# Mutating an antibody Fv against Escherichia coli CspC

The target was the cold shock-like protein CspC from Escherichia coli: AKIKGQVKWFNESKGFGFITPADGSKDVFVHFSAIQGNGFKTLAEGQNVEFEIQDGQKGPAAVNVTAI

The starting Fv, numbered sequentially along its heavy (H:) and light (L:) chains, was: VH: EVTLKESGPALVKPTQTLTLTCTFSGFSLDDPDEGGGWIRQPPGKALEWLANIYYLDFKFYNPSLKNRLTISKDTSKNQVVLTMTNMDPVDTATYYCARIEGYVFDVWGQGTMVTVSS VL: DIQMTQSPSSLSASVGDRVTITCLASEDINKKLAWYQQKPGKAPKLLIYAASTLQSGVPSRFSGSGSGTDYTLTISSLQPEDFATYYCQQYYSDPYTFGGGTKVEIK

Predicted complex (target, then binder):
Amino acid sequence: AKIKGQVKWFNESKGFGFITPADGSKDVFVHFSAIQGNGFKTLAEGQNVEFEIQDGQKGPAAVNVTAI
Amino acid sequence: EVTLKESGPALVKPTQTLTLTCTFSGFSLDDPDEGGGWIRQPPGKALEWLANIYYLDFKFYNPSLKNRLTISKDTSKNQVVLTMTNMDPVDTATYYCARIEGYVFDVWGQGTMVTVSS
Amino acid sequence: DIQMTQSPSSLSASVGDRVTITCLASEDINKKLAWYQQKPGKAPKLLIYAASTLQSGVPSRFSGSGSGTDYTLTISSLQPEDFATYYCQQYYSDPYTFGGGTKVEIK
């Protein structure tokens, strides 16, 4: 199920950051490898996105991240 | 100190499947902001990117070789594994594994020479 | 696929020389470019990322510049340990292609 949120911050040099879900749940880690689309995979602070959450060994992370 | 070491056969016959293992030391593969990759270099020739793997098993392959490559990781053994099918003499090369920090290969293994010959 | 064209393919220089190596991308890569140094029989070593940012531990005589499609690695005063082959690599989009290399030899 897709969740809406807004990029809290994203470090373009390191390729990771956090998304704040619109439903008020905890911020979610996002790595550039989870970003959908062509071109350079990055996000901007404040950008609106849809995503899914997948559990990993070091906690939950955003997957299938798309701009909206 | 982060180090990487490639292991696998030095000689492979044409049509056989190559399996290479990269073992990381001084670093854990379950770090969500890093990844692993494979690059090869035929003798006297340029570097060629093969495949990358990241947290949650996102995988990216060189499209020219994608039908022949499989990358996986075993975080319990701190290893990244590359499998390449249907080997041919043109695939003779030094195969490197490397850590990905951010978008770049910041630490490389010493490489392992793989010769494909009858 | 983005092709990376390096020039020259080789060059000869003396210790103390200023050396310039160029890398041309077939399309705009927005400074998503890395430079690697490879000595004979050794693995490549990351020198520069983001076109101009030096990797930790890399001597300041190395610098990178450029934008769009045109990029340059400069060694301001060549040292004996700098004789190597240098590769650029774009990381704007997969496949993450390397240039053909530039071999820097002792004159």

All structures and outcomes here were computed, and none was checked by experiment.

## H:D30Y/H:Y103W/L:Y49T

Computed binding went down relative to the starting Fv, the first reference. In CDR-H3, H:Y103 had lain against target F32 and F40 and hydrogen-bonded to the K41 backbone (unprefixed residues are the target's). Tryptophan kept the aromatic contacts but lost that bond. H:Y30 touched Q57 instead of K58, and the framework mutation L:Y49T removed only a glancing contact with S13.

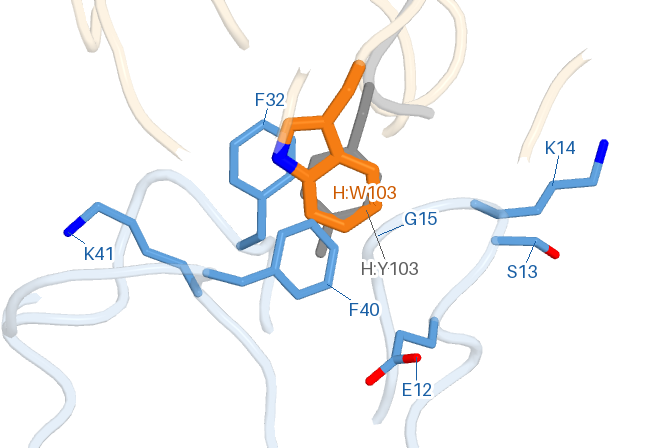
H:Y103W is shown with the old side chain gray, the new one orange, and target residues including F32, F40 and K41 blue. Dashes in these pictures mark polar contacts in a single prediction; the text goes by what most predictions agree on, which may be fewer bonds.

## H:E34M/H:Y103R/L:D94E

This candidate was predicted to be beneficial and became the reference. H:R103 preserved the F32 and F40 packing and bonded to the backbones of both E12 and K41, as suits a flat guanidinium with several donors. In CDR-L3, glutamate's extra methylene apparently let L:E94 reach K41 for a salt bridge. H:M34, like its predecessor, made no lasting target contact. The three contributions could not be separated.

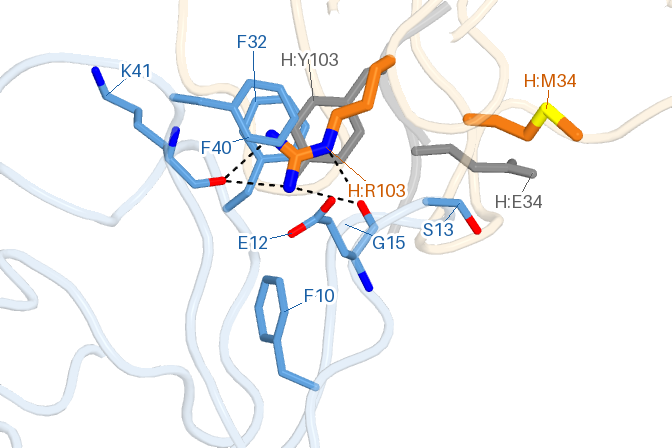
H:Y103R and H:E34M are shown with target E12, F32, F40 and K41.

## H:P32D/H:F58K/L:K32Y

Together these mutations lowered computed binding. In CDR-H1, H:D32 kept F29 but lost proline's F16 contact and backbone bond to H31. In CDR-H2, H:K58 touched S33 without reaching A34 or V63. In CDR-L1, L:Y32 still met F40 but replaced the salt bridge to E12 with a hydrogen bond.

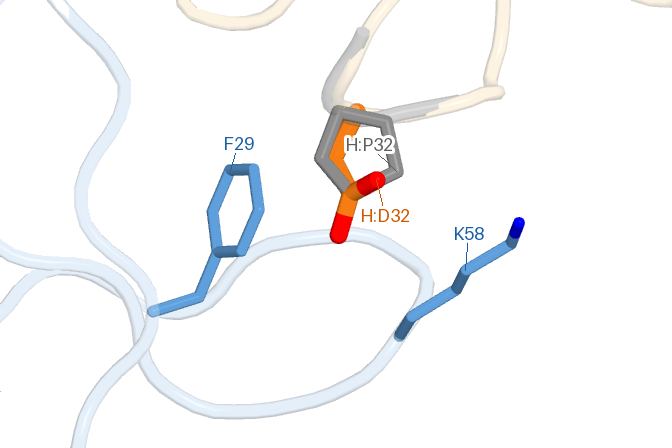
H:P32D appears near target F29 and K58, with the old binder overlaid on the new pose.

## H:D30E/H:D33W/L:Y91V

The combination was predicted to be deleterious. CDR-H1 lost the salt bridges from H:D30 to K58 and H:D33 to K14, although H:D31 picked up K58 and tryptophan retained F16. The small L:V91 only grazed F40. Lost charge pairing and thinner packing could both have contributed.

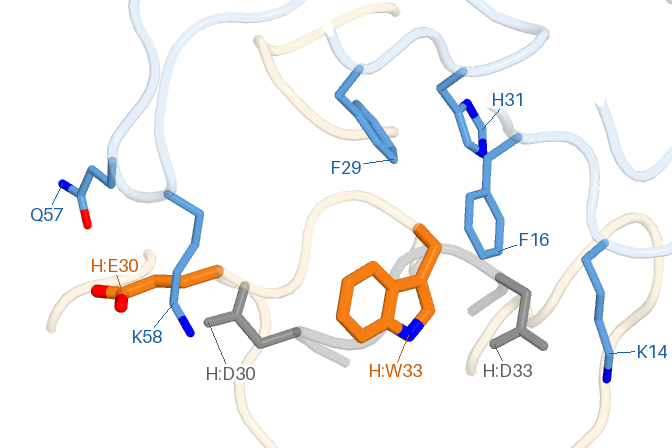
H:D33W and H:D30E are shown with target K14, F16 and K58.

## H:Y54I/H:F58N

Computed binding fell sharply with this CDR-H2 pair. H:I54 touched the same H31, F32 and S33 as tyrosine, while H:N58 hydrogen-bonded to S33 and abandoned A34 and V63. Those changes hardly explained so large a drop, though removing two aromatic rings may have loosened the loop's fit.

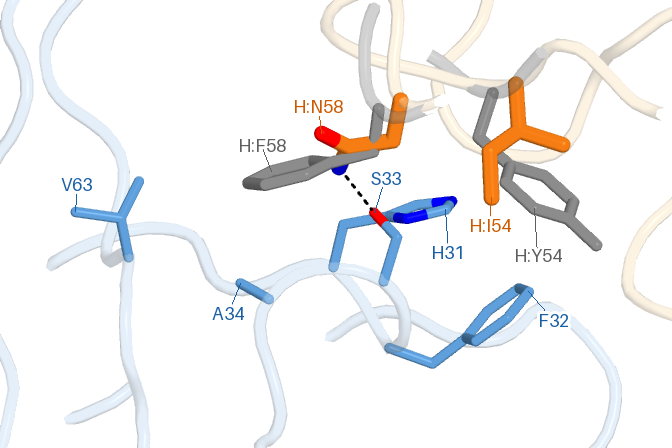
H:Y54I and H:F58N face target H31, F32, S33, A34 and V63.

## H:Y54L/H:F60Q/L:K32W

Computed binding went down, and the pose shifted. H:L54 retained only H31 of tyrosine's three partners, and H:Q60 lost phenylalanine's contact with S33. L:W32 spread over E12, S13 and F40 but had no charge to pair with E12.

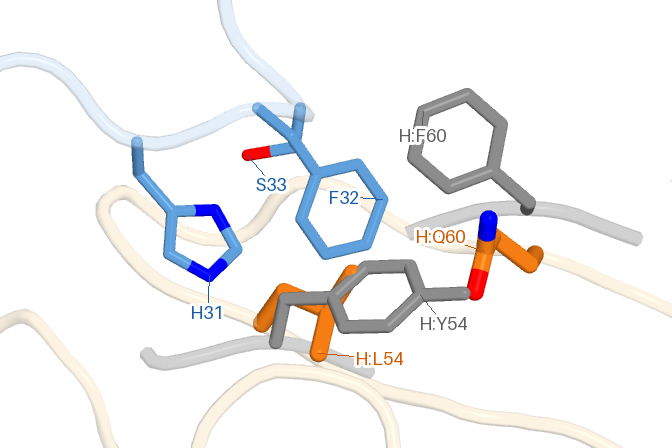
H:Y54L and H:F60Q are drawn beside target H31, F32 and S33.

## L:K31N/L:K32Y/L:Y92F

These light-chain mutations were predicted to be strongly deleterious. L:Y32 again traded the E12 salt bridge for a hydrogen bond, and L:F92 kept F40 but left G39. Neither L:K31 nor L:N31 engaged the target steadily. Removing positive charge near E12 was a plausible cause.

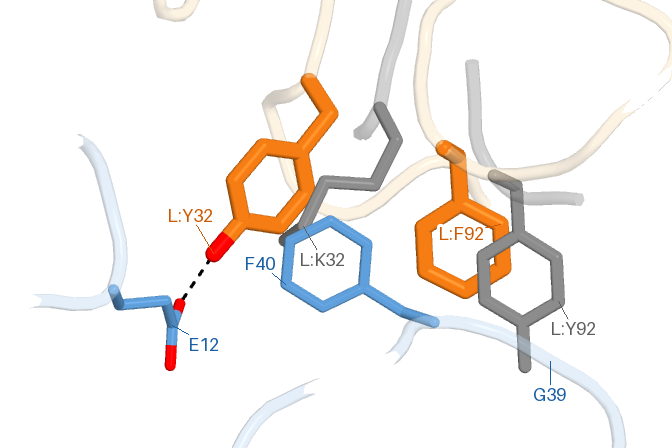
L:K32Y and L:Y92F appear with target E12, G39 and F40.

## H:D30I/H:G35D/L:Y92F

This set reduced computed binding. H:I30 exchanged the K58 salt bridge for packing and a backbone bond, and H:D33 lost its bridge to K14. New hydrogen bonds, from H:D35 to H31 and between the L:F92 and F40 backbones, apparently did not compensate.

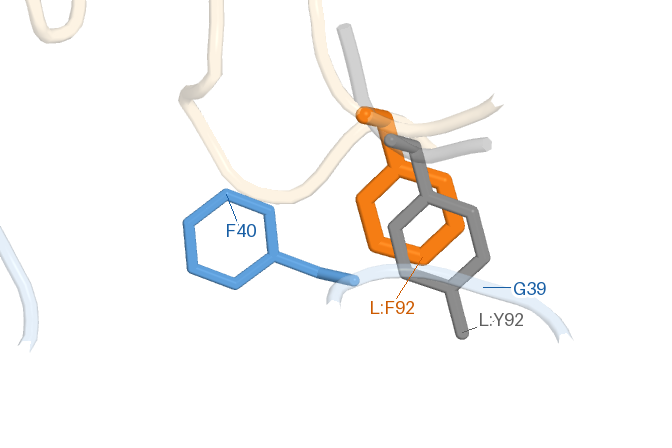
L:Y92F is shown beside target G39 and F40.

## H:L56W/H:F60A/H:R103L

The predicted effect was neutral, so the reference stayed. H:L103 covered F32 and F40 without arginine's hydrogen bonds, and H:A60 no longer reached S33. The larger H:W56 left F29, kept A61, added Q54, D55 and G56, and bonded to the G59 backbone, perhaps offsetting those losses.

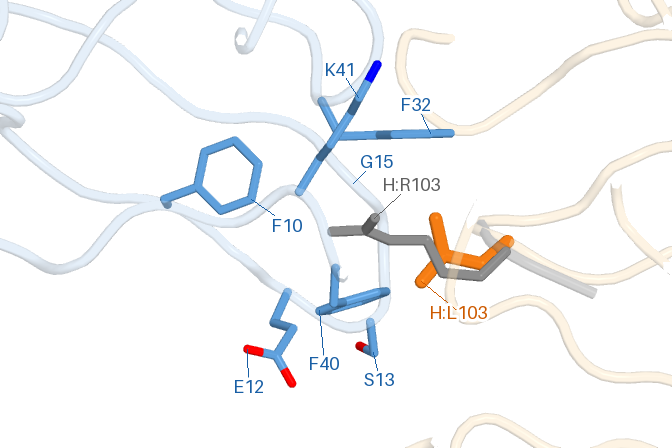
H:R103L sits among target E12, F32, F40 and K41.

## H:F58V/L:E94I

Computed binding was essentially unchanged. H:V58 kept S33 but lost A34 and V63, and L:I94 gave up the K41 salt bridge. Neither set of contacts therefore seemed indispensable in this background.

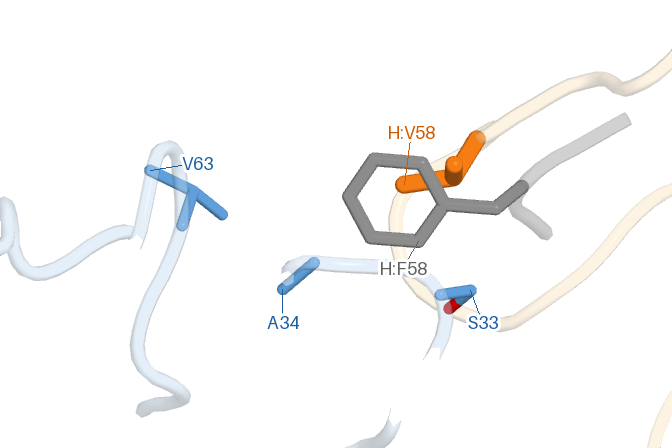
H:F58V is drawn with target S33, A34 and V63.

## H:P32L/H:Y55T/H:R103Q

Here computed binding dropped steeply. H:Q103 retained the aromatic packing and the E12 bond but lost the K41 bond. H:L32 touched F29 and K58, giving up F16 and the backbone bond to H31, while H:T55 met H31 instead of F29. Disturbing all three heavy-chain loops may have compounded the cost.

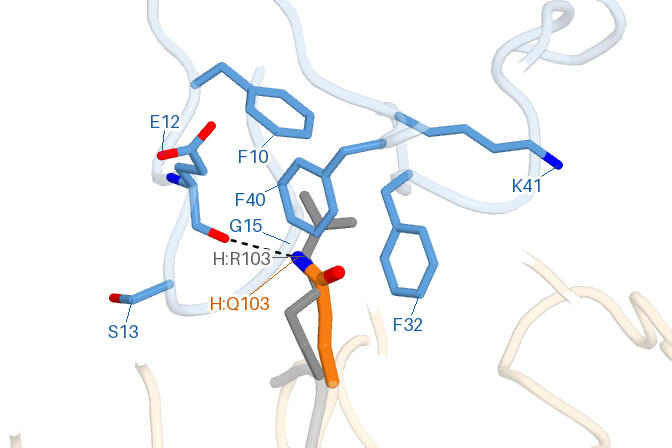
H:R103Q appears with target E12, F32, F40 and K41.

## H:F58A/L:Y91I

This pair was predicted to be neutral. H:A58 lost A34 and V63 and only brushed S33, while L:I91 scarcely reached F40, where tyrosine had rested. Both rings seemed dispensable here, perhaps helped by H:Y55 gaining contacts with G56 and the K58 backbone.

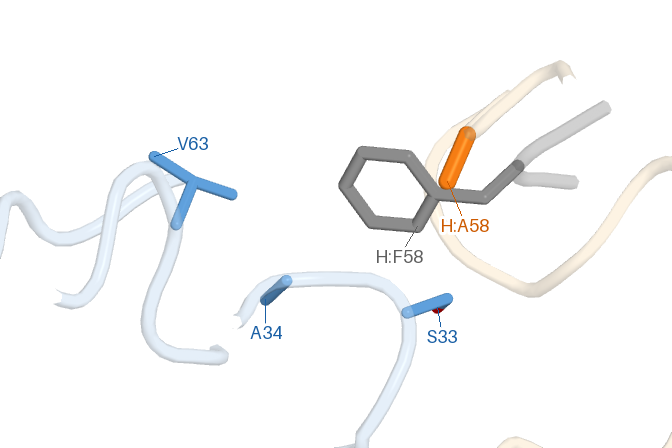
H:F58A is shown opposite target S33, A34 and V63.

## H:P32D/H:F58K

Computed binding went up slightly, making this the reference. H:D32 retained only F29 and H:K58 only S33. H:L56 gained Q54 and L:Y92 a backbone bond to F40, but the contacts offered no clear explanation. The same pair had been deleterious in the predictions alongside L:K32Y, which singled out that mutation and suggested the E12 salt bridge mattered.

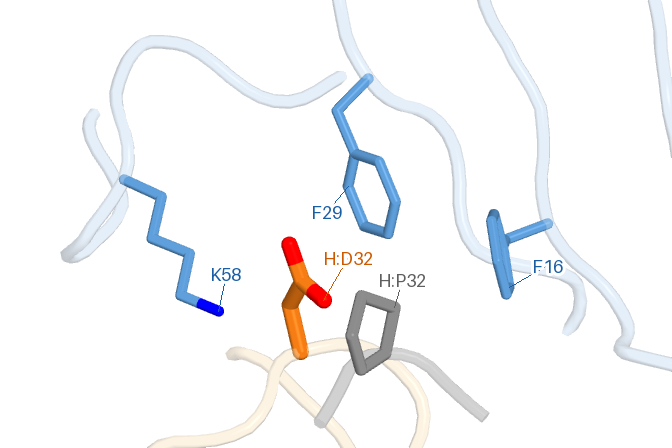
H:P32D is drawn near target F16, F29 and K58.

## H:D32F/H:R103E

The prediction was strongly deleterious. No reliable pose emerged, so new contacts could not be assigned. Glutamate cannot donate arginine's hydrogen bonds and might be repelled by E12, but the bulky H:F32, replacing a residue that had touched F29, could also have been responsible.

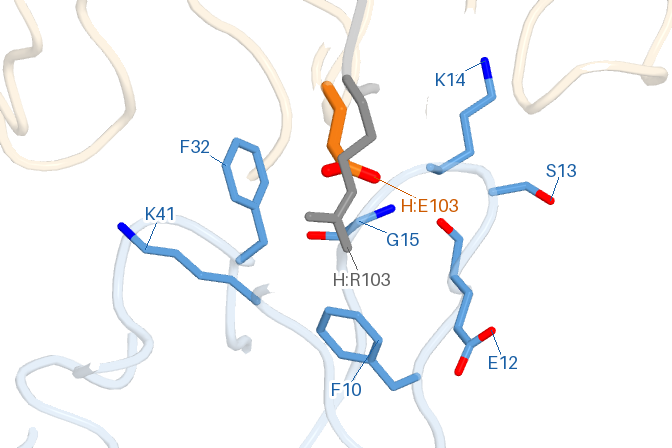
H:R103E is shown with target E12, F32 and K41.

## H:D33L/H:Y54Q/L:Y92F

This candidate's computed binding went down. H:L33 added F29 and K58 to its F16 contact, and H:Q54 kept tyrosine's partners, though without an aromatic face. L:F92 lost G39, and nearby L:E94 lost its K41 bridge. As in the earlier replacements of H:Y54, accompanying mutations obscured its share.

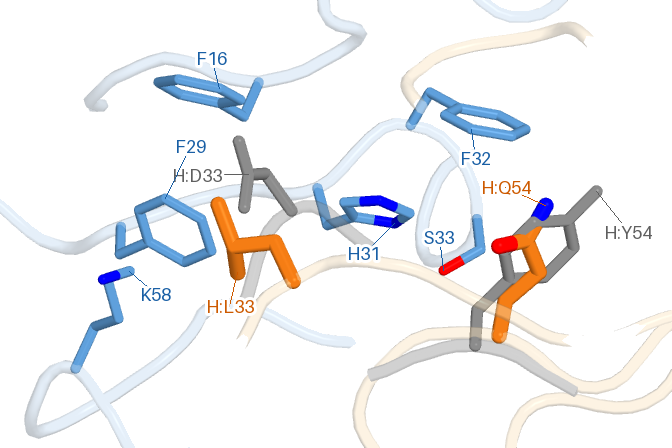
H:Y54Q and H:D33L appear with target F16, F29, H31, F32 and S33.

## H:D33V/H:F60S/H:G102E

Predicted binding held level, and the reference was kept. H:V33 extended from F16 to F29 and K58 and made a backbone bond to H31. H:E102 formed a salt bridge with K14, which glycine had only skimmed. These gains may have been cancelled by H:S60 losing S33 and L:E94 losing K41.

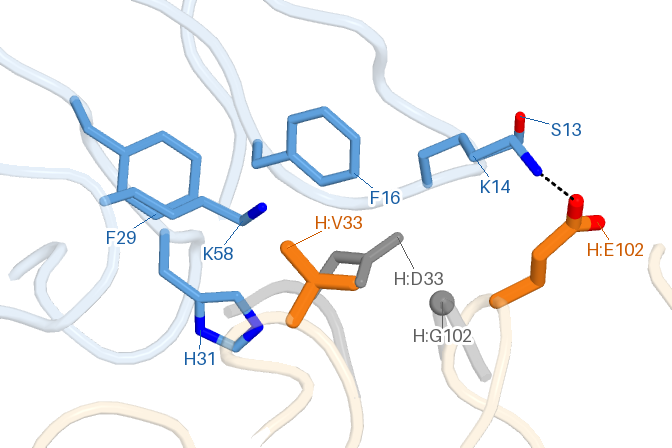
H:D33V and H:G102E are drawn with target K14, F16, F29 and H31.

## H:D32P/H:K58F/H:F60L

Computed binding rose, and this candidate became the reference. The restored H:P32 regained F16, and the restored H:F58 left S33 for a broad patch of F29, H31, A34, A61 and V63. H:L60 touched F32 as well as S33. Given the two reversions, H:F60L alone distinguished this design from the H:E34M/H:Y103R/L:D94E reference. The smaller leucine may have let the neighbouring H:F58 ring settle more fully.

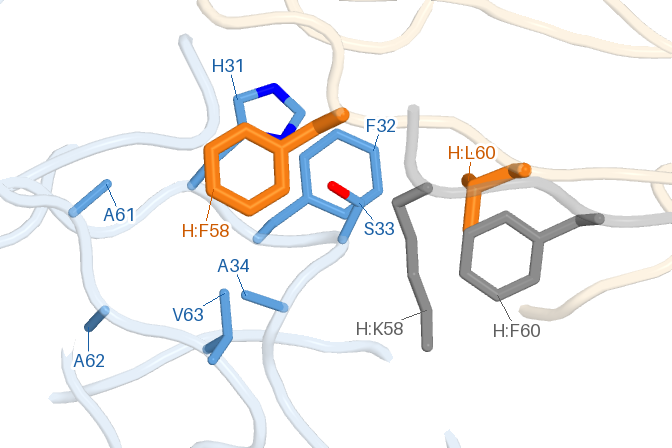
H:K58F and H:F60L face target H31, F32, S33, A34, A61 and V63.

## H:F58T/H:R103K/L:E94Q

A large fall in computed binding followed these mutations. H:T58 exchanged the broad ring contacts for a hydrogen bond to S33, and L:Q94 lost the K41 salt bridge. H:K103 kept F32, F40 and the K41 backbone bond but missed E12, suggesting that charge alone did not reproduce arginine's geometry.

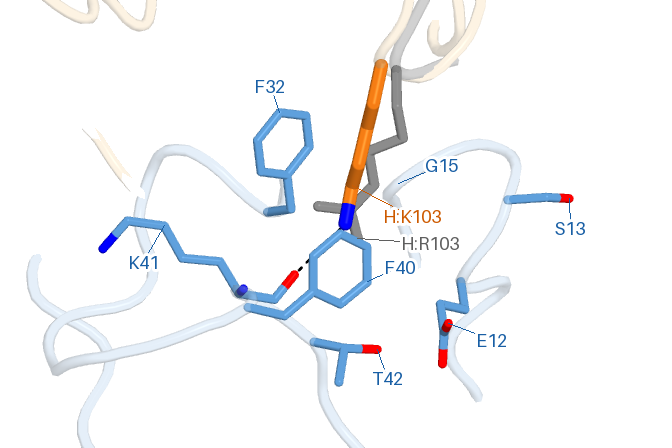
H:R103K is shown among target E12, F32, F40 and K41.

## The final design: H:E34M/H:F60L/H:Y103R/L:D94E

The best design came from the H:D32P/H:K58F/H:F60L step, with a confidently modelled interface and predicted binding far above the start: VH: EVTLKESGPALVKPTQTLTLTCTFSGFSLDDPDMGGGWIRQPPGKALEWLANIYYLDFKLYNPSLKNRLTISKDTSKNQVVLTMTNMDPVDTATYYCARIEGRVFDVWGQGTMVTVSS VL: DIQMTQSPSSLSASVGDRVTITCLASEDINKKLAWYQQKPGKAPKLLIYAASTLQSGVPSRFSGSGSGTDYTLTISSLQPEDFATYYCQQYYSEPYTFGGGTKVEIK

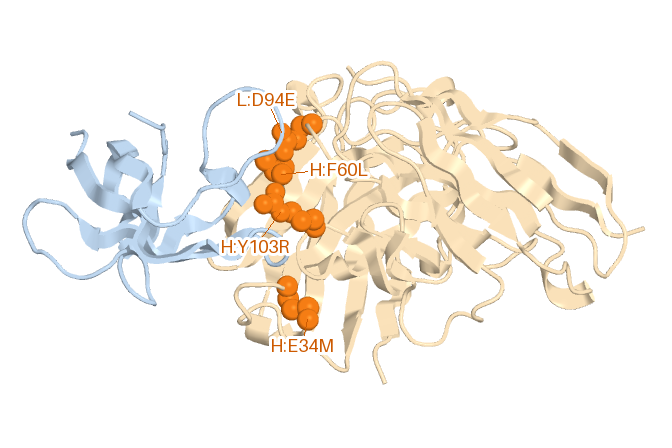
The whole final complex is shown with the target pale blue, the binder pale orange, and side chains differing from the start as orange spheres.

The predictions favored covering CspC's exposed aromatic residues: H:P32 on F16 and F29, H:Y55 and H:L56 on F29, the H:Y54 ring on H31 and F32, and L:Y92 on F40. They also favored the aliphatic H:L60 beside the aromatic H:F58, although that ring had been replaceable before the leucine arrived.

Among polar residues, they favored H:R103, which combined packing on F32 and F40 with two backbone bonds, and a positive L:K32 opposite E12. The acidic L:E94 opposite K41 appeared less essential. The clearest mutation to avoid was L:K32Y. Every candidate replacing H:Y54, H:D30 or L:Y92 also lost computed binding, as did those turning H:R103 into glutamate, glutamine or lysine, though always in company with other mutations.